Mutating a minibinder against a bacterial Roadblock/LAMTOR2 domain-containing protein

The target is a bacterial Roadblock/LAMTOR2 domain-containing protein, with this sequence: MADINDICSEIVRNVDGALGCAVVDLNSGLLLGVSHNVPYFTQSYLDAVAAAAVDMFRGRTVTAVEDMISNMRGSPKKHMIKEVQMTTDNTMHFMIVLPDKPNSLVVLVTSKKVNLGMGWSSLRMALPKLNPLCP

We start from this 82-residue minibinder: MSDEEFEERIREALREALEGLAERLAEFDEDIELVLVIKYDDDDDEIEGVARGRTSDLEAMVDGFFDAVMKILRAAEDDDDN

Co-folded model of the target and the binder:
């Protein structure tokens, strides 16, 4: 039976330029699974990416905006950010929230030479496999 | 609250939010490009907006995010082209 780590490993193998892949619990900021295959792409880097992802998807800054929208429209609106593509000087980051598991986030980190379509396609194809394994 | 007052409050909240985010992201790199897909998921249809910005230009980032949020909100109101 494939676990979350196995699926992360599959994503890393299938994307040219992939450096690592993780699934993040947006409630705790902890990694539910991870795979990386280069020595300089460390666990501490993935932890930093996970912390930034939690802030982007669930931080006080985002929730303040969501609260204002909720109050004006008279209904709760939350978890509105679903996907993030983040480009640094050296890396590309692809982040997507699982359907039906809104607190589970998949993060793929690649070099900047990545094919963006392949990065997104590989993540989206993994979502049905990840969805039953995540909280 | 008037529509104009609501929009200004949203813009102010976005500015504070994005400034904080840019400060956190400065630990990664001096300048980071962000593309965010924002969805308003009501009972039947998803309405999607895309915000794009760079952490080195806060006001442009605020403008881009504000535009994405407003597009979603106007579409969610069954947009009043009627």

Every structure here is computed, and every change in binding is a prediction rather than a measurement.

1. Our first candidate carries A13L and I32G. Binder A13, in the first helix, only grazes target M68, while binder I32, in a loop, rests against target M86 and T88. Following these mutations, the binder is predicted to bind more weakly, so the starting design remains the current lead. L13 reaches target A64 and V65, but G32 makes only a glancing contact with T87, and binder F28 loses target V49. Removing a hydrophobic side chain and loosening the loop probably costs more than the leucine adds, though we cannot separate the two.

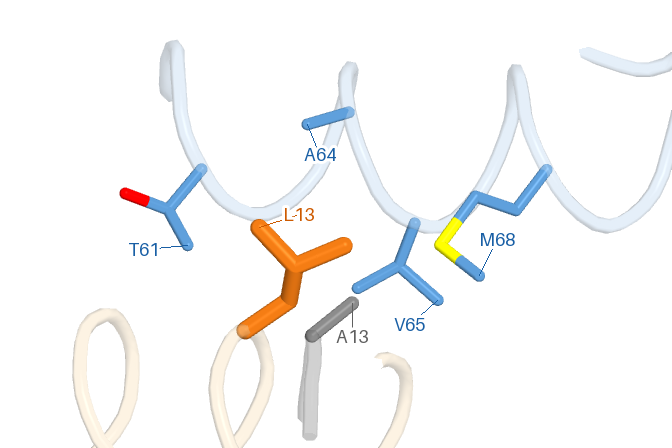
A13L beside target T61, A64, V65 and M68, with the old side chain in gray, the new one in orange and target residues in blue. In every panel, a dashed line is a polar contact in that particular model; the text goes by what most predictions agree on, which may be fewer bonds.

2. Next comes A17F, which puts an aromatic ring in the first helix, where the alanine touches target T61. Owing to this mutation, the modelled complex weakens, and we keep the current lead. F17 lies against target D55, M56 and T61, but contacts disappear along the helix: binder L14 with V65, R24 with D55, and F28 with V49. In this orientation, the ring seems to be accommodated at its neighbors' expense.

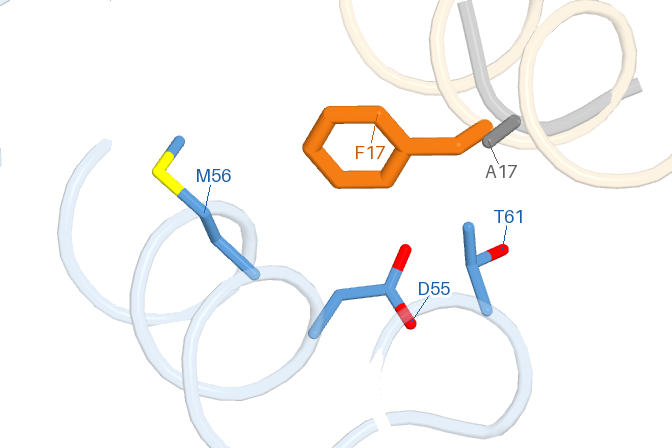
A17F with target D55, M56 and T61, the old binder overlaid on the new pose.

3. Now we pair A17F with R9D, also in the first helix. In the current lead, A17 touches target T61 and R9 just brushes target M68. Benchmarked against that lead, this candidate ranks higher for predicted binding, and both mutations are carried forward. F17 now sits against target T61, V62 and I81, a more hydrophobic setting that should suit a phenyl ring. Binder E16 also gains T61, and binder L73 gains target R73. Adding R9D has reversed the outcome of A17F, yet D9 itself still hardly touches M68, so its contacts do not explain why.

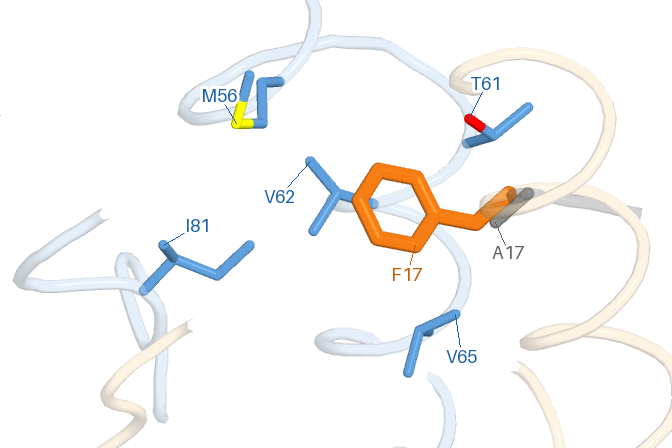
A17F among target M56, T61, V62, V65 and I81.

4. This candidate combines E33H and K39M. Binder E33, in the first strand, makes a backbone hydrogen bond with target T87. Binder K39, just beyond that strand, makes one with target M80 and leans on K82. Our model estimates that the pair sharply diminishes binding, and the current lead stands. H33 keeps its bond. M39 still touches K82 but loses the bond to M80, and binder L36 loses target I81. The end of the strand pairing may be fraying, although either mutation could be responsible.

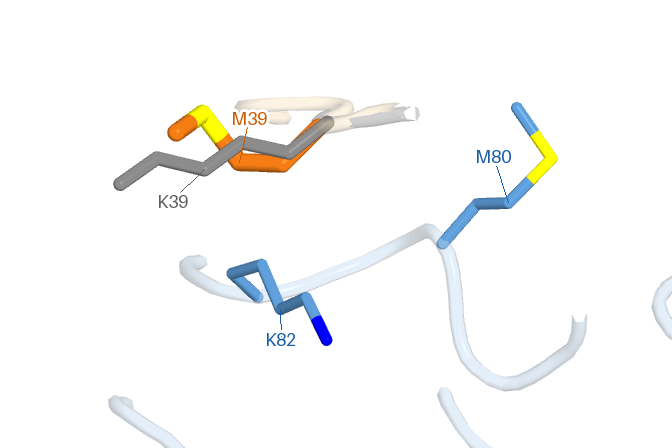
K39M with target M80 and K82.

5. With F17G, we remove the side chain that contacts target T61, V62 and I81. Relative to the current lead, this leaves the predicted association about the same, and we do not adopt it. G17 makes a backbone hydrogen bond to T61, and binder F6 and Y40 pick up target M68 and M80, respectively. These contacts may compensate. Evidently the ring is dispensable with D9 present, so we should not give it sole credit for the earlier gain.

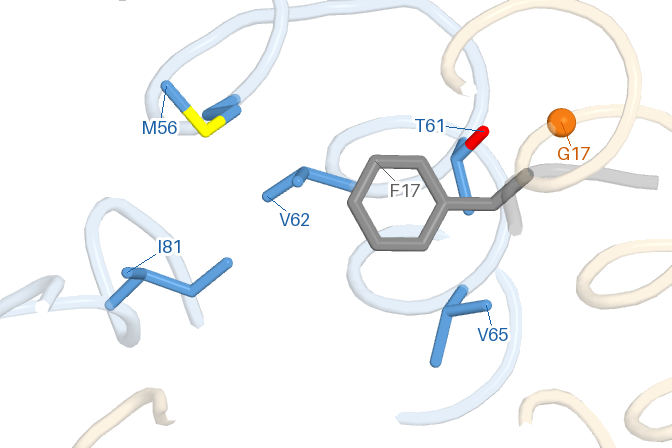
F17G with target M56, T61, V62, V65 and I81.

6. We turn to V37N in the binder's first strand. The valine forms backbone hydrogen bonds with target K82 and E83 and packs against E83. Following this mutation, the binder is expected to bind far more weakly, so valine stays. N37 preserves the backbone bonds and even adds a hydrogen bond to E83, while binder F17 loses target I81. Valine favors strand conformations, whereas asparagine suits them poorly and is costly to shield from water. That may well outweigh the extra bond.

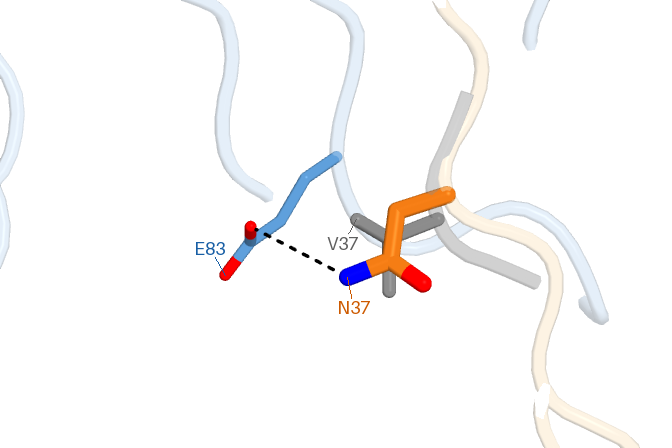
V37N next to target E83.

7. The next mutation is F28N, at the end of the first helix, where the ring nestles against target Y45, A48, V49 and A52. Owing to this change, the complex weakens greatly in the prediction, and the current lead is unchanged. N28 finds no lasting contact with the target, and neighboring binder D29 loses its hold on target T88 and D89. A small polar side chain apparently cannot replace an aromatic ring on this hydrophobic patch.

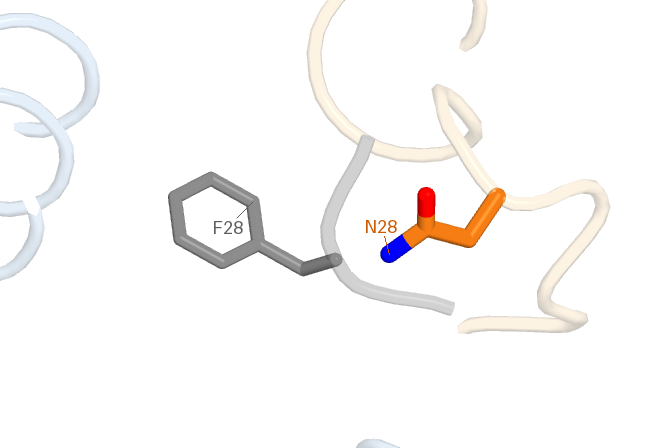
F28N, with the old binder overlaid on the new pose and no target residue near enough to be drawn.

8. Here we try F17H with D31E. Binder F17 contacts target T61, V62 and I81, and binder D31, in the loop before the first strand, grazes target T87. Benchmarked against the current lead, the candidate ranks far lower for predicted binding and is set aside. H17 touches target D55, M56, T61 and V62, but not I81. E31 only skims T87, T88 and D89, while binder D29 loses T88 and its hydrogen bond to the D89 backbone. Since glycine is tolerated at 17, losing phenylalanine is an unlikely explanation by itself. Burying a polar ring, disturbing the loop, or both may be the cause.

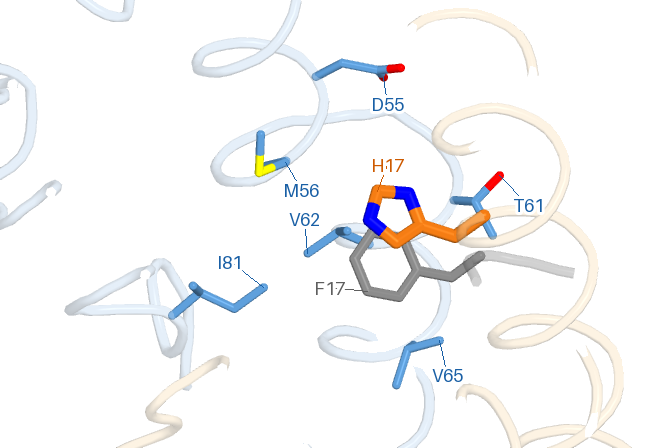
F17H among target D55, M56, T61, V62, V65 and I81.

9. We return to that loop with I32Y, replacing the isoleucine that sits against target M86 and T88. Our model estimates a large drop in binding, so we retain isoleucine. Y32 keeps T88 but loses M86, and the binder shifts on the target. Binder F17, R24 and D29 lose their packing against I81, D55 and T88, respectively. Tyrosine is probably too bulky here. Together with the glycine candidate, this suggests that the site prefers a medium-sized hydrophobic side chain.

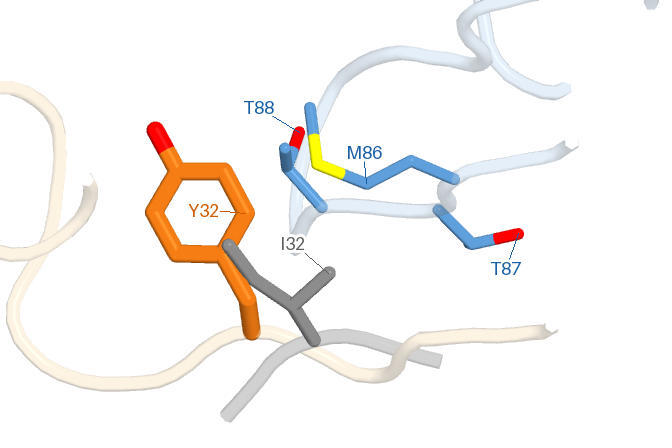
I32Y with target M86, T87 and T88.

10. This candidate has V35Q and Y40W. Binder V35 pairs through its backbone with target Q85, and binder Y40, in the loop after the strand, rests on target R73 and K77. Relative to the current lead, the predicted association is essentially unaltered, and neither mutation is kept. Q35 maintains the backbone bond, while W40 spreads across target I69, S70, R73, K77 and M80. The wider contact brings no net gain. Perhaps tryptophan adds little, or perhaps losing a strand-favoring valine cancels its benefit.

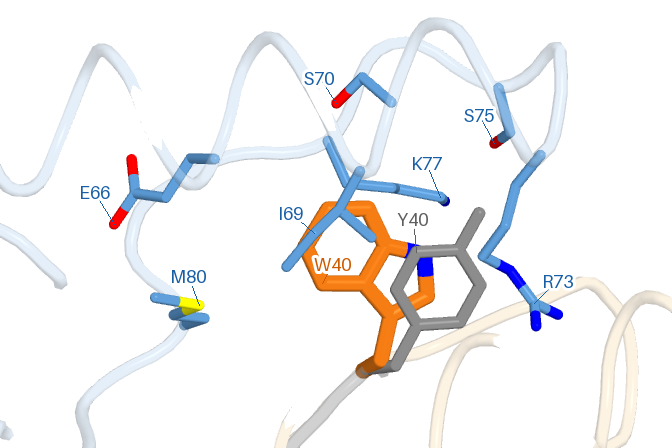
Y40W with target E66, I69, S70, R73, S75, K77 and M80.

11. Now we make Y40F alone, removing just the hydroxyl from the ring that touches target R73 and K77. Following this mutation, the binder is predicted to bind more strongly, and it becomes the current lead. F40 lies against target I69, K77, K78 and M80. Elsewhere, binder F6 gains I69, and binder R24 trades its packing on D55 for packing and a hydrogen bond at target A51. With no hydroxyl to satisfy, the ring can probably settle more comfortably between the hydrophobic I69 and M80.

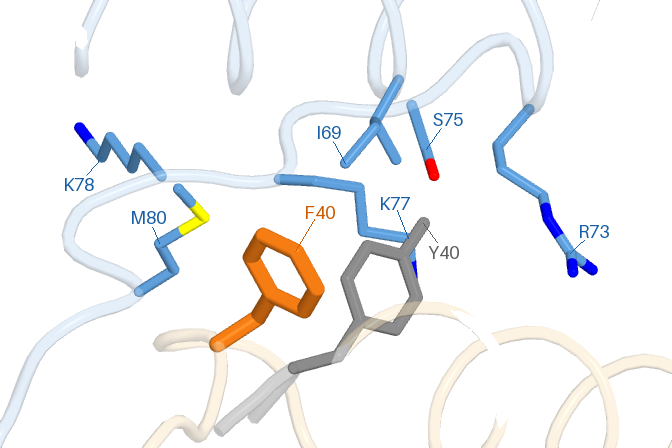
Y40F with target I69, R73, S75, K77, K78 and M80.

12. Next are I10L and K39E. Binder I10, in the first helix, contacts target M68 and I69, while K39 bonds to the backbone of target M80 and leans on K82. Owing to these mutations, the modelled complex neither gains nor loses much strength, and the current lead stays. Both new residues reproduce the old contacts. Leucine appears to be a fair substitute for isoleucine. E39, unlike the earlier M39, keeps the bond to M80, which suggests that this bond matters more than the side chain's charge.

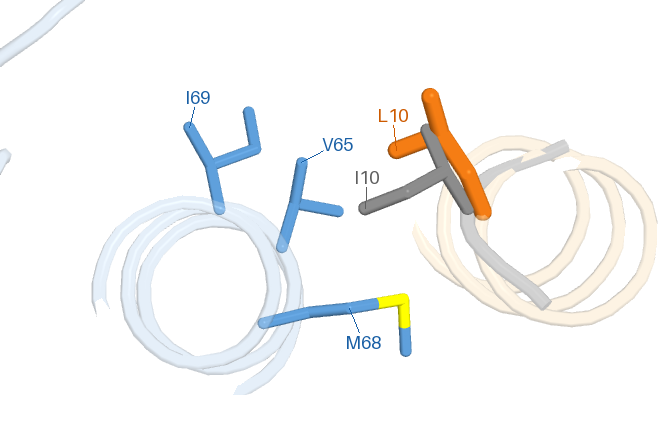
I10L with target V65, M68 and I69.

13. We make two conservative mutations in the first helix, L14V and R24K. Binder L14 touches target V65, and binder R24 packs against target A51 and A52 and hydrogen-bonds to the A51 backbone. Benchmarked against the current lead, the candidate ranks about equally for predicted binding and does not replace it. V14 still reaches V65, while K24 gives up A51 and lies against A52 and D55. Keeping one side chain hydrophobic and the other long and positive seems to be enough.

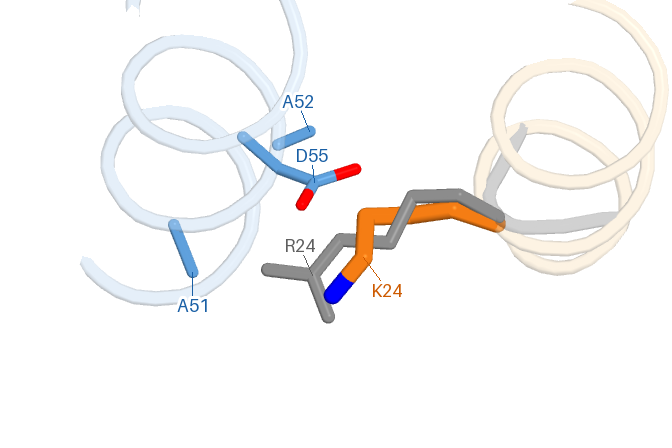
R24K with target A51, A52 and D55.

14. This candidate joins F28Q to L73P. Binder F28 covers target Y45, A48, V49 and A52. Binder L73, in the second helix, packs against target I69 and R73, and its backbone hydrogen-bonds to that arginine. Our model estimates that binding falls steeply, so both mutations are dropped. Q28 has no stable target contact. P73 keeps the hydrogen bond but loses the packing, and binder F6 and I10 also lose I69. The result echoes F28N, so losing the ring may be sufficient, but a proline within a helix could add to the damage.

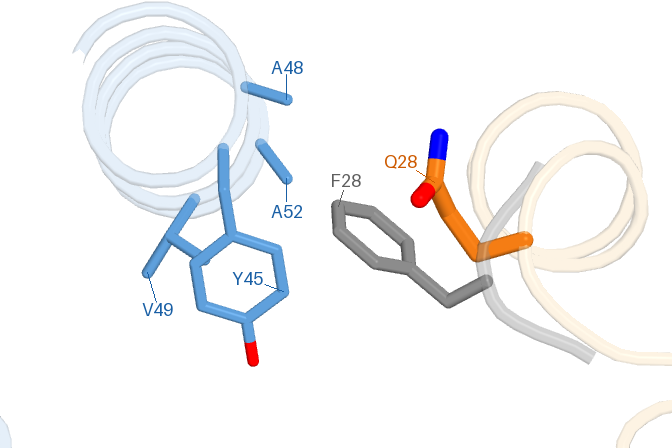
F28Q with target Y45, A48, V49 and A52.

15. Here we have L21M and E77R. Binder L21, in the first helix, touches target M56, and binder E77, in the second, forms a salt bridge with target R73. Relative to the current lead, the computed association hardly changes, and we keep neither. M21 retains M56 and adds D55, and binder L25 also gains M56. R77 replaces the salt bridge with two positive charges close together. Either that bridge contributes little, or the added packing offsets its loss.

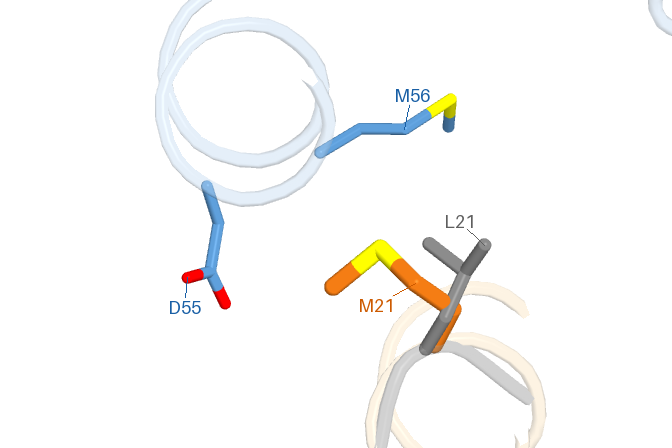
L21M with target D55 and M56.

16. We test D41P in the loop after the first strand. The aspartate makes a backbone hydrogen bond with target K78, packs against and hydrogen-bonds to H79, and forms a salt bridge with K82. Following this mutation, the binder is predicted to bind far more weakly, and the current lead holds. The model cannot place this candidate reliably, so we have no new contacts to interpret. Proline lacks both a carboxylate and a backbone NH, and it restricts the loop's shape, so it plausibly undoes several interactions at once.

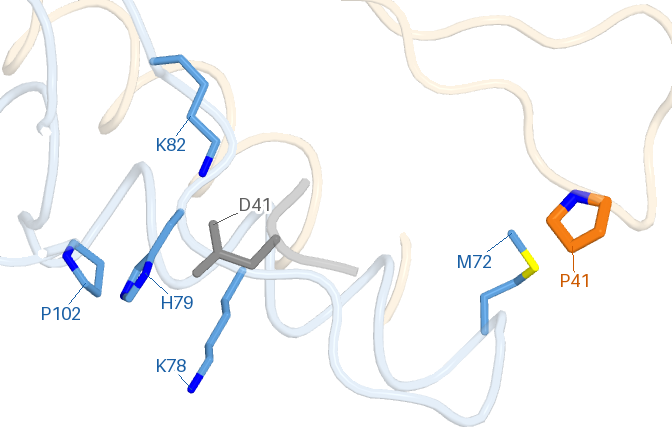
D41P, overlaid on the earlier design's pose, with target M72, K78, H79, K82 and P102.

The best design overall is candidate 11, which carries R9D, A17F and Y40F. Its predicted binding is far better than that of the starting design, and its interface is modelled with confidence.

Its sequence is: MSDEEFEEDIREALREFLEGLAERLAEFDEDIELVLVIKFDDDDDEIEGVARGRTSDLEAMVDGFFDAVMKILRAAEDDDDN

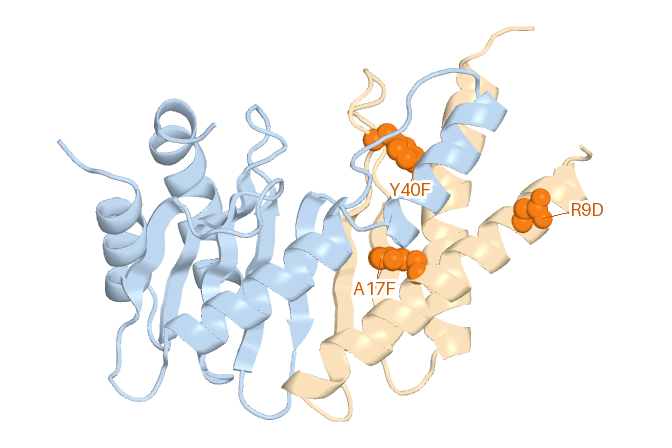
The whole final complex, with the target in pale blue, the binder in pale orange and the side chains that differ from the start as orange spheres.

So what does this target want from a binder? The predictions favor a strand that pairs with the target's exposed strand edge, through backbone bonds running from binder E33 to D41 and from target T87 to K78. They favor valine over asparagine at binder position 37, and an aspartate at 41 that can engage target H79 and K82. Beside the strand, they favor a hydrophobic helix face, with binder F6, I10, L14 and L21 covering target M72, I69, M68, V65 and M56. Conservative swaps at 10, 14, 21 and 24 appear to be tolerated.

The clearest predicted side-chain preferences are phenylalanine at binder position 28 for the target patch around Y45 and V49, isoleucine at 32 for M86 and T88, and phenylalanine at 40 for I69 and M80. Phenylalanine at 17 is favored only in company with D9, and glycine then does about as well. The predictions argue against small polar residues at 28 or 37, a bulky ring at 32 and proline at 41. Less certainly, because they come with other mutations, they also disfavor glycine at 32, histidine at 17, methionine at 39 and proline in the second helix. Above all, they favor side chains that fit without displacing their neighbors, since an extra contact alone is no guarantee of stronger predicted binding.